# Nanobody mutants against a bacterial ABM domain-containing protein

Target, a bacterial ABM domain-containing protein: MFLVIWKFEINEKLQKEFEELYGQNGKWVKLFKNDNSYIKTELIKDISQPNIYVTIDHWKSKSIYEKFLKESKVQFEIIDQEGEGLTKSEIKIGWFETLENI

Starting nanobody (numbered sequentially, not by an antibody scheme): EVQLVESGGGLVQPGGSLRLSCAASGFRFKRYVMAWFRQAPGKEREFVAESEAYQPPKYGASVVGRFTMSRDDSKNTVYLQMNSLRAEDTAVYYCAAKSIFENSPIFDYWGQGTLVTVSS

Structure prediction before any mutation:
């Protein structure tokens, strides 16, 4: 399983707009669901820092995610631009694979 | 259309300083890793520094402590402050960019370069 993890500091007055865009019924998940190899997105909130969010995007593999990025570049950039004003910072935590021997 | 335009190269004595600039256009600047590379005649291209929005810069071992990279997102520009220059810093310096949404070591966009000559 392949994971893409992002960390966001949001504009506190735009919390609902951020949660709508990045949530299960938002434009990001709608875009990802067009690919059969998308699994899910978890949107989680830091308990101690209420303006800090993390997304964990679950994909079947790295190569499938890379193919999705190339095929969906235009739509990806449109959604990304739409969300830019909702955040003070957006940091890529990284790309991860689950280990078989856990 | 993506463009990266370097400037600020020139002739400088050993121990001197130069500041390079790279002006970018044609992409959403905050969504790109910006980097400096250099290539001396007859040598392979060498990583110098990189900067990503909201993160501290990273440096190549040969320049750490002497070079400082900075980023001005409002001007779509990165800078390379080069201090304590040495003869081995003589090279063509290239600005490069890659998307933060990919996890590749390969940079997709390159400038034409600016020449830095360090000579006594």
């Amino acid at each position: 399983m392949f994971l893409v993890i992002w960390k966001f500091e949001i504009n506190e007055k735009l919390q609902k707009e951020f949660e709508e865009l990045y949530g299960q019924n938002g434009k990001w998940v709608k875009l990802f669901k067009n690919d059969n190899s998308y699994i899910k997105t978890e949107l989680i909130k830091d308990i101690s820092q209420p303006n800090i969010y993390v997304t964990i995007d679950h994909w079947k593999s790295k190569s499938i995610y890379e193919k999705f990025l190339k095929e969906s570049k235009v739509q990806f950039e449109i959604i990304d631009q739409e969300g830019e004003g909702l955040t003070k910072s957006e940091i890529k935590i990284g790309w991860f694979e689950t280990l078989e021997n856990i | 259309e993506v463009q990266l335009v370097e400037s600020g190269g020139g002739l400088v004595q050993p121990g001197g300083s130069l500041r390079l600039s790279c002006a970018a256009s044609g992409f959403r600047f905050k969504r790109y890793v910006m980097a400096w590379f250099r290539q001396a005649p007859g040598k392979e291209r060498e990583f110098v520094a990189e900067s990503e929005a909201y993160q501290p810069p990273k440096y190549g071992a040969s320049v750490v402590g002497r070079f400082t990279m900075s980023r001005d997102d409002s001007k779509n520009t990165v800078y390379l402050q080069m201090n304590s220059l040495r003869a081995e810093d003589t090279a063509v310096y290239y600005c490069a960019a890659k998307s933060i949404f990919e996890n590749s070591p390969i940079f997709d966009y390159w400038g034409q370069g600016t020449l830095v000559t360090v000579s006594s």

All structures and changes in binding described here were computed, and none was checked by experiment.

1. Q55K+F101H was predicted to bind far worse than the starting design, which remained the baseline. Binder Phe101 in CDR3 had rested against target Trp6, Phe76 and Asp80, while Gln55 in CDR2 only grazed the target. The mutant could not be placed reliably, though a polar histidine may suit that aromatic patch poorly.

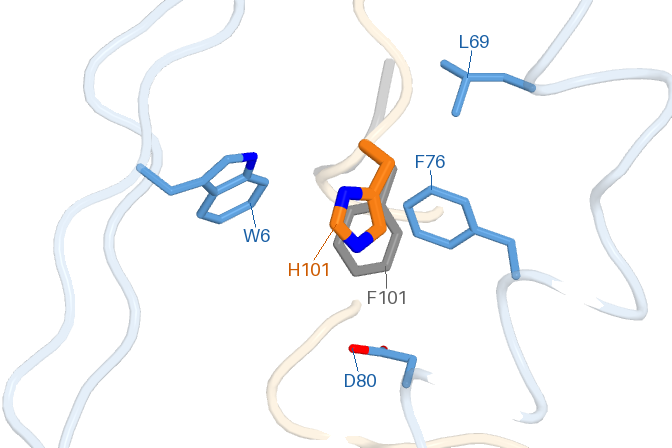
F101H near target Trp6, Leu69, Phe76 and Asp80, with the old side chain gray, the new one orange and target residues blue. In every panel, a dashed line is a polar contact in that particular model; only those that persist from model to model count as bonds in the text.

2. I100V+F101L was inferior by the score and was dropped. In CDR3, Val100 kept the backbone hydrogen bond to target Lys92 but lost isoleucine's packing against target Trp6. Binder Leu101 still met target Trp6 and Phe76, but not Asp80. The smaller side chains probably filled the site less completely.

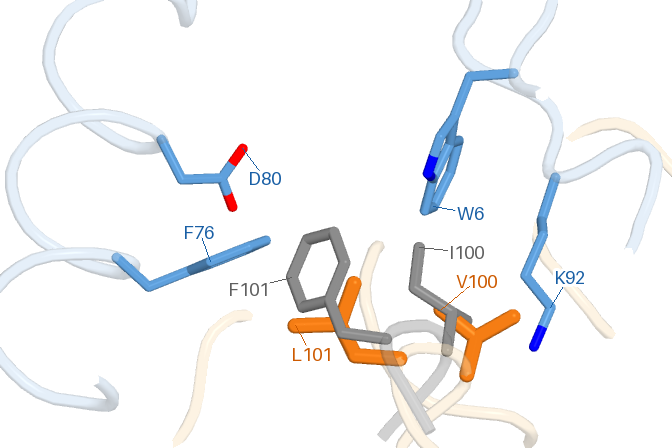
I100V+F101L beside target Trp6, Phe76, Asp80 and Lys92.

3. The predicted effect of Q55N+P57T+N103L was about neutral, so the baseline stood. In CDR3, Asn103 had packed only against target Trp95, whereas leucine also reached Phe2, Lys62 and Tyr65. Binder positions 55 and 57 made little or no contact before or after. The contacts did not explain why broader packing brought no gain.

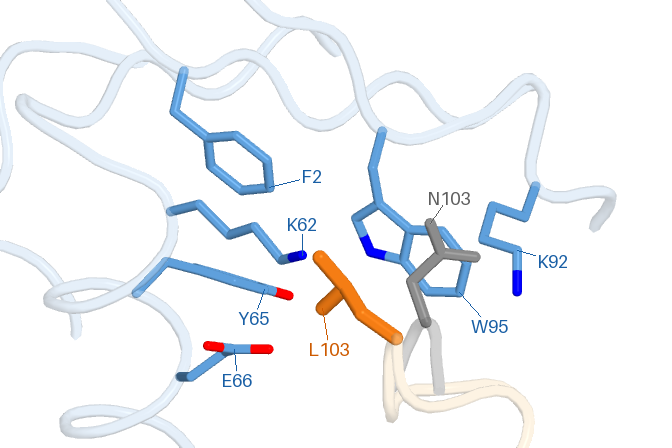
N103L among target Phe2, Lys62, Tyr65 and Trp95.

4. Q55N+I100R+N103L was predicted to bind better and became the baseline. Binder Leu103 again packed broadly, and Asn55 stayed peripheral. Binder Arg100 kept isoleucine's contacts and added a hydrogen bond to the backbone of target Glu90. Comparison with mutant 3 suggested that a long, positive side chain suited this acidic neighborhood, although the two also differed at position 57.

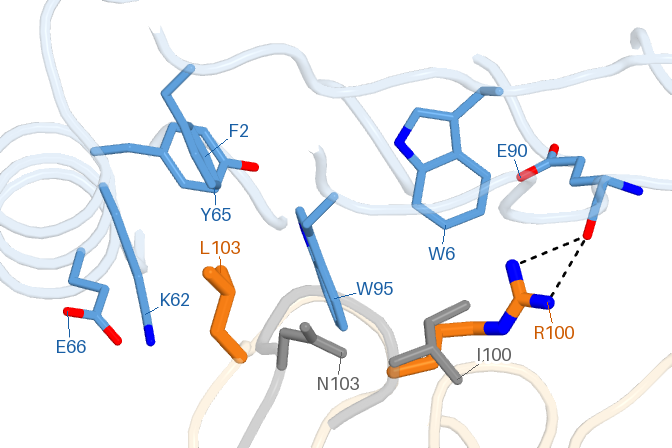
I100R+N103L with target Phe2, Trp6, Tyr65, Glu90 and Trp95.

5. R31I+Y32F+F101W was expected to hurt greatly and was discarded. In CDR1, Ile31 touched target Glu77 but could not replace arginine's salt bridges to target Asp80 and Glu90, and position 32 remained without a stable contact. Binder Trp101 reached more of the target, adding Leu69 and Glu77. The lost charge pairs were a plausible cause, but no mutation was isolated.

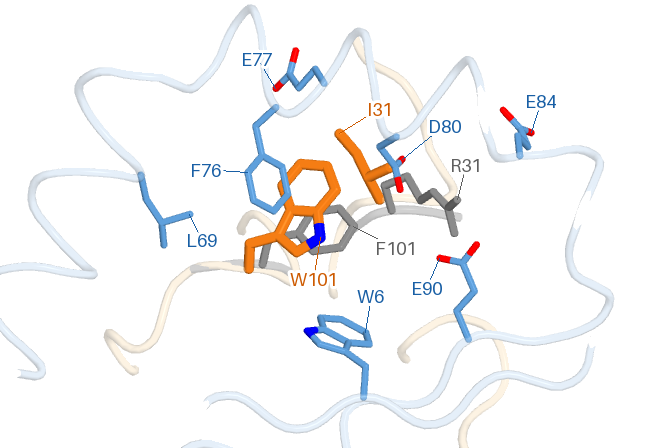
R31I+F101W near target Trp6, Phe76, Glu77, Asp80 and Glu90.

6. Y32E+R100N was far inferior by the score and was not kept. Binder Arg100 had engaged target Trp6, Glu90 and Lys92, while binder Tyr32 had no steady partner. The mutant's placement was uncertain, but removing a positive charge and adding a negative one probably disfavored this acidic surface.

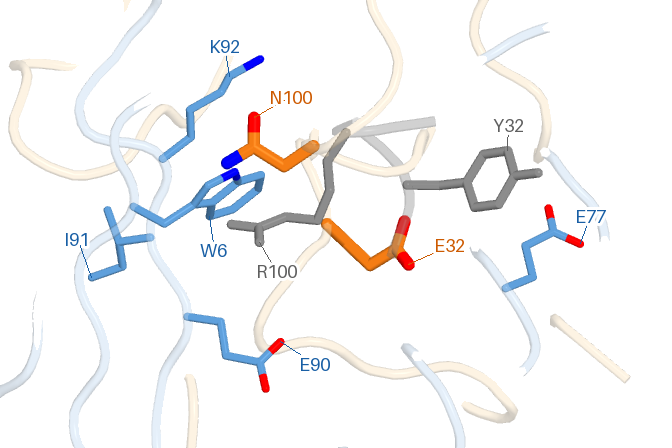
Y32E+R100N with target Trp6, Glu77, Glu90 and Lys92.

7. Y54V+F101L+L103H had a strongly negative predicted effect, leaving the baseline unchanged. Tyr54 in CDR2 had lain against target Ser89 and Glu90, and binder Phe101 and Leu103 had covered aromatic target residues. No dependable model of the complex emerged, perhaps because three packing side chains became smaller or more polar at once.

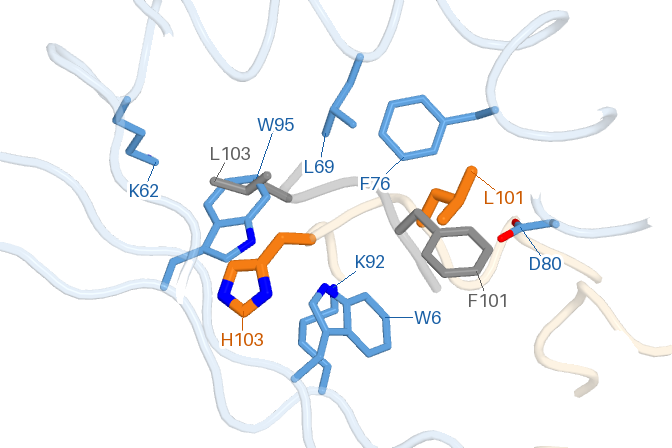
F101L+L103H beside target Trp6, Lys62, Phe76 and Trp95.

8. N55Q+E102T was superior by the score and was carried forward. In CDR3, Glu102 had only brushed target Leu69 and Trp95, whereas threonine hydrogen-bonded to Glu66 on a target helix. Binder Phe101 gained a backbone hydrogen bond to target Tyr65, and the restored binder Gln55 stayed marginal. A small hydroxyl donor probably suited Glu66 better than another carboxylate did.

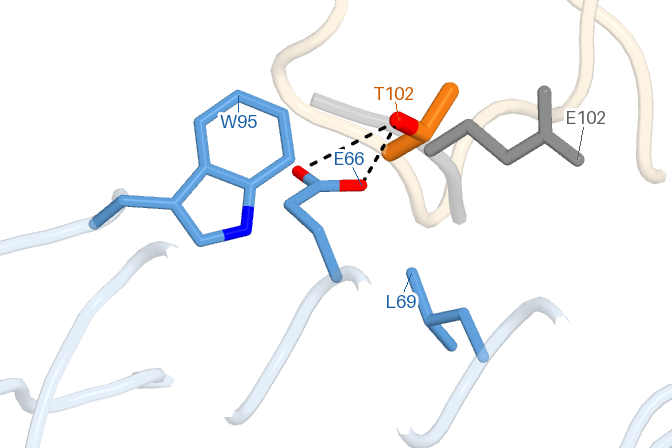
E102T near target Glu66, Leu69 and Trp95.

9. R28N+E52M was predicted to bind about as well as the baseline and was not adopted. In CDR1, Asn28 replaced salt bridges to target Asp80 and Glu84 with a hydrogen bond to Glu84. In CDR2, Met52 gave up a salt bridge to target Lys92 and found no stable partner. New contacts, including a hydrogen bond from binder Tyr32 to target Glu77, may have compensated.

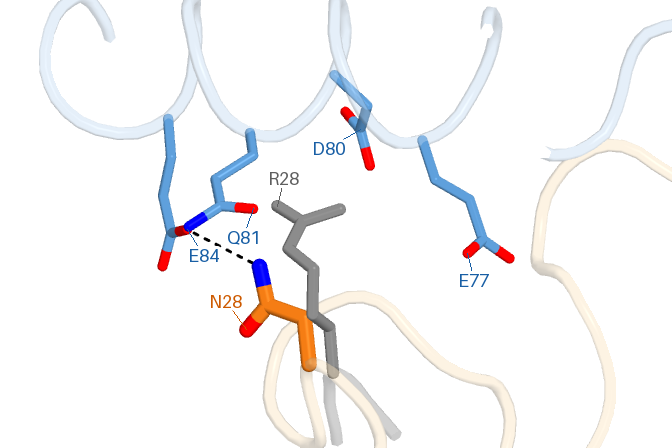
R28N facing target Glu77, Asp80, Gln81 and Glu84.

10. Y54S+Q55N+T102E was expected to hurt severely and was set aside. Binder Ser54 touched target Ile91 instead of Ser89 and Glu90, and binder Asn55 made only glancing contact. With glutamate back at binder position 102, the hydrogen bonds to target Glu66 and Tyr65 disappeared, consistent with repulsion between the two glutamates.

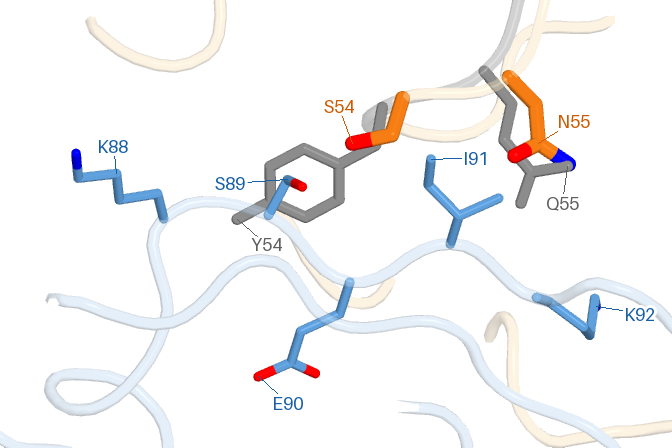
Y54S+Q55N along target Lys88 to Lys92.

11. For Q55W+F101H+L103H, the predicted effect was strongly negative, and the baseline stood. Binder Gln55 had been peripheral, but Phe101 and Leu103 had together covered target Phe2, Trp6, Tyr65, Phe76 and Trp95. The new contacts could not be modelled with confidence; the histidines were probably too polar for these aromatic patches.

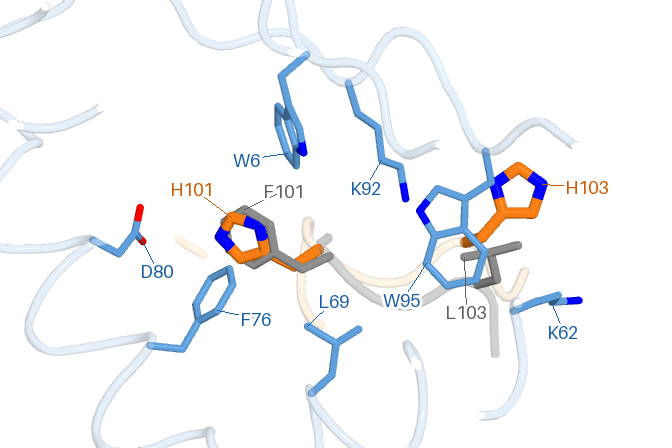
F101H+L103H among target Trp6, Leu69, Phe76 and Trp95.

12. R28V+R31F+F101D was predicted to bind far worse and was dropped. It removed both CDR1 arginines, which had paired with target Asp80, Glu84 and Glu90, and put a carboxylate where phenylalanine had met target Trp6, Phe76 and Asp80. No reliable binding arrangement was found, plausibly because charge pairing and packing both suffered.

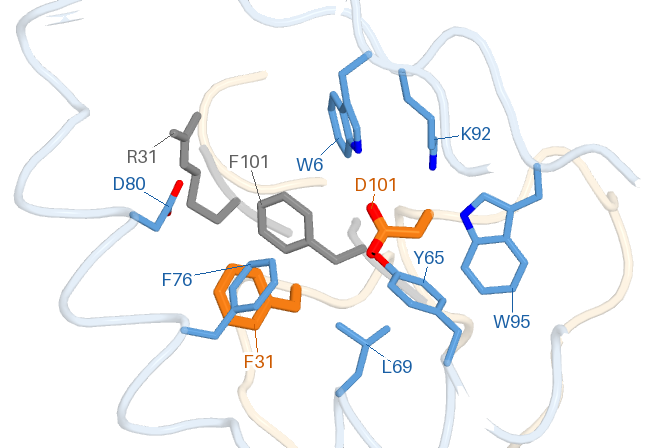
R31F+F101D with target Trp6, Tyr65, Phe76 and Asp80.

13. Y54S+Q55N was inferior by the score and was not kept. Binder Asn55 hydrogen-bonded to the backbone of target Lys92, but binder Ser54 again traded tyrosine's packing for contact with target Ile91, and the bond to target Tyr65 vanished. The setback was smaller than in mutant 10, which differed only by T102E, supporting threonine at that position.

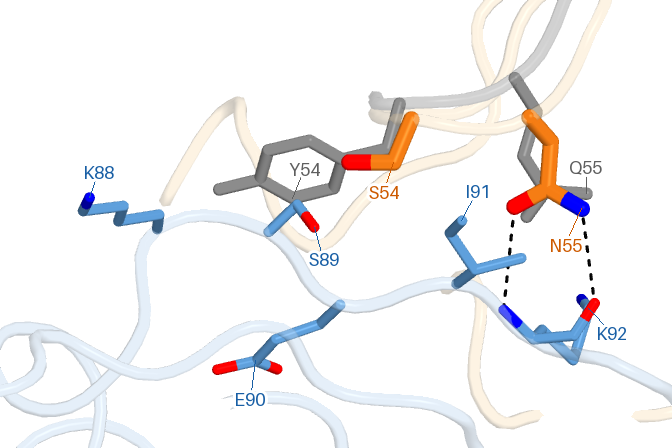
Y54S+Q55N beside target Ser89, Glu90, Ile91 and Lys92.

14. R28H+R100V+T102R had a large negative predicted effect and was discarded. Binder His28 lay against target Glu84 without arginine's salt bridges. Binder Val100 still touched target Trp6 but lost the bond to the Glu90 backbone, and binder Arg102 lost the one to target Glu66. Any of these polar losses could have contributed.

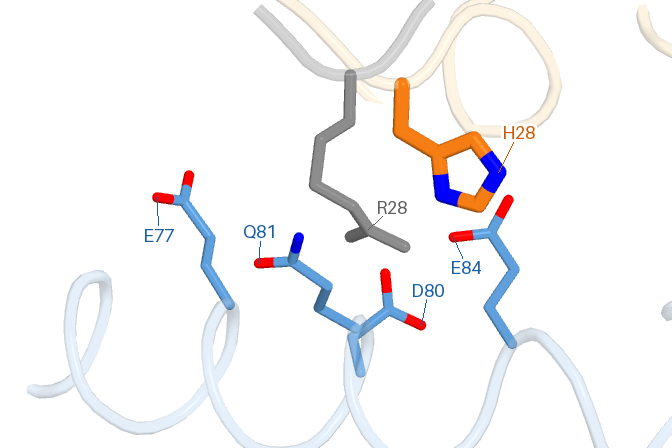
R28H near target Glu77, Asp80, Gln81 and Glu84.

15. R28K+F101H was far inferior by the score, so the baseline held. Despite its positive charge, binder Lys28 kept only the packing against target Gln81 and formed no salt bridges. Binder His101 stayed against target Trp6 and Phe76 but exchanged Asp80 for Leu69. Lysine may bridge carboxylates less readily than arginine, and histidine may be costlier to bury than phenylalanine.

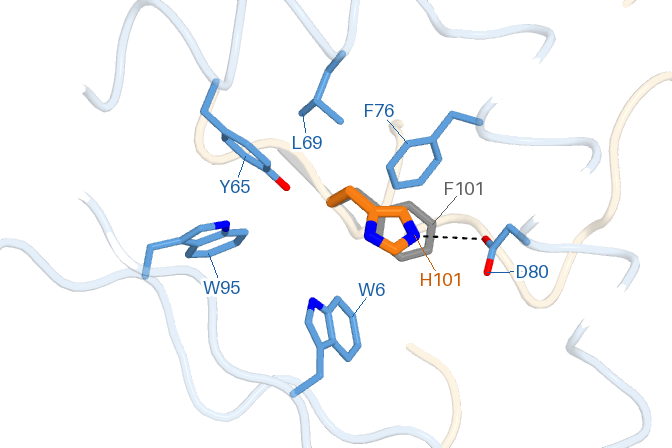
F101H with target Trp6, Tyr65, Leu69, Phe76 and Asp80.

16. E52M+Q55N was expected to help and became the baseline. Binder Met52 exchanged the salt bridge to target Lys92 for packing against Trp6 and Lys92, while binder Asn55 hydrogen-bonded to that lysine's backbone. Binder Tyr32 and Tyr54 gained hydrogen bonds to target Glu77 and the Lys88 backbone, respectively, though binder Arg100 lost its bond to the target Glu90 backbone. Both mutations had appeared in mutants that brought no gain, so their value probably depended on the accompanying residues.

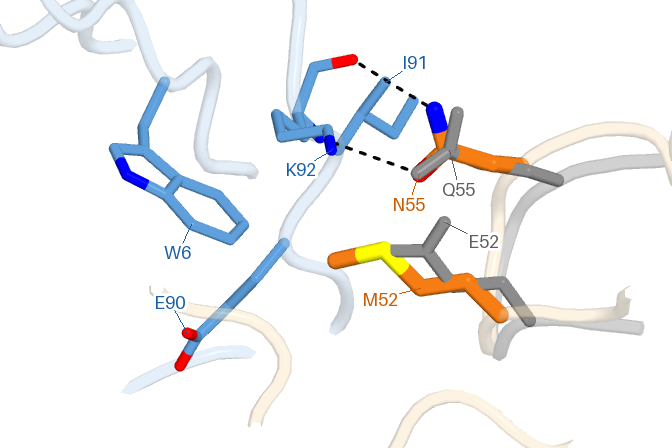
E52M+Q55N beside target Trp6, Glu90, Ile91 and Lys92.

Mutant 16 was the best design overall. It differed from the start by E52M+Q55N+I100R+E102T+N103L and was predicted to bind far better, with a confidently modelled interface.

Final nanobody: EVQLVESGGGLVQPGGSLRLSCAASGFRFKRYVMAWFRQAPGKEREFVAESMAYNPPKYGASVVGRFTMSRDDSKNTVYLQMNSLRAEDTAVYYCAAKSRFTLSPIFDYWGQGTLVTVSS

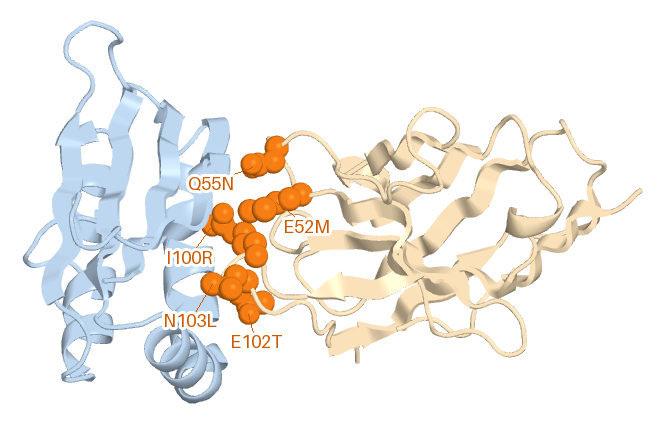
The final complex, with the target pale blue, the binder pale orange and side chains that differ from the start as orange spheres.

The predictions favored a binder that covered the target's aromatic residues and paired with its acidic ones. In CDR3, this meant Phe101 against target Trp6, Trp28, Leu69 and Phe76, a nonpolar Leu103 against target Phe2 and Trp95, and a small donor, Thr102, for target Glu66. Arginine was preferred at binder positions 28, 31 and 100, which in the final model together formed salt bridges to target Glu77, Asp80, Glu84 and Glu90. Along the target strand from Lys88 to Lys92, the favored CDR2 combined a flexible, nonpolar Met52, an aromatic Tyr54 and a hydrogen-bonding Asn55.

The predictions disfavored every mutant that replaced binder Phe101 or Arg31, shrank Tyr54 or put histidine at 103, as well as those that removed Arg100 or restored Glu102. Loss of Arg28 was tolerated only in R28N+E52M. Because mutations came in groups, most of these preferences were inferred from combinations.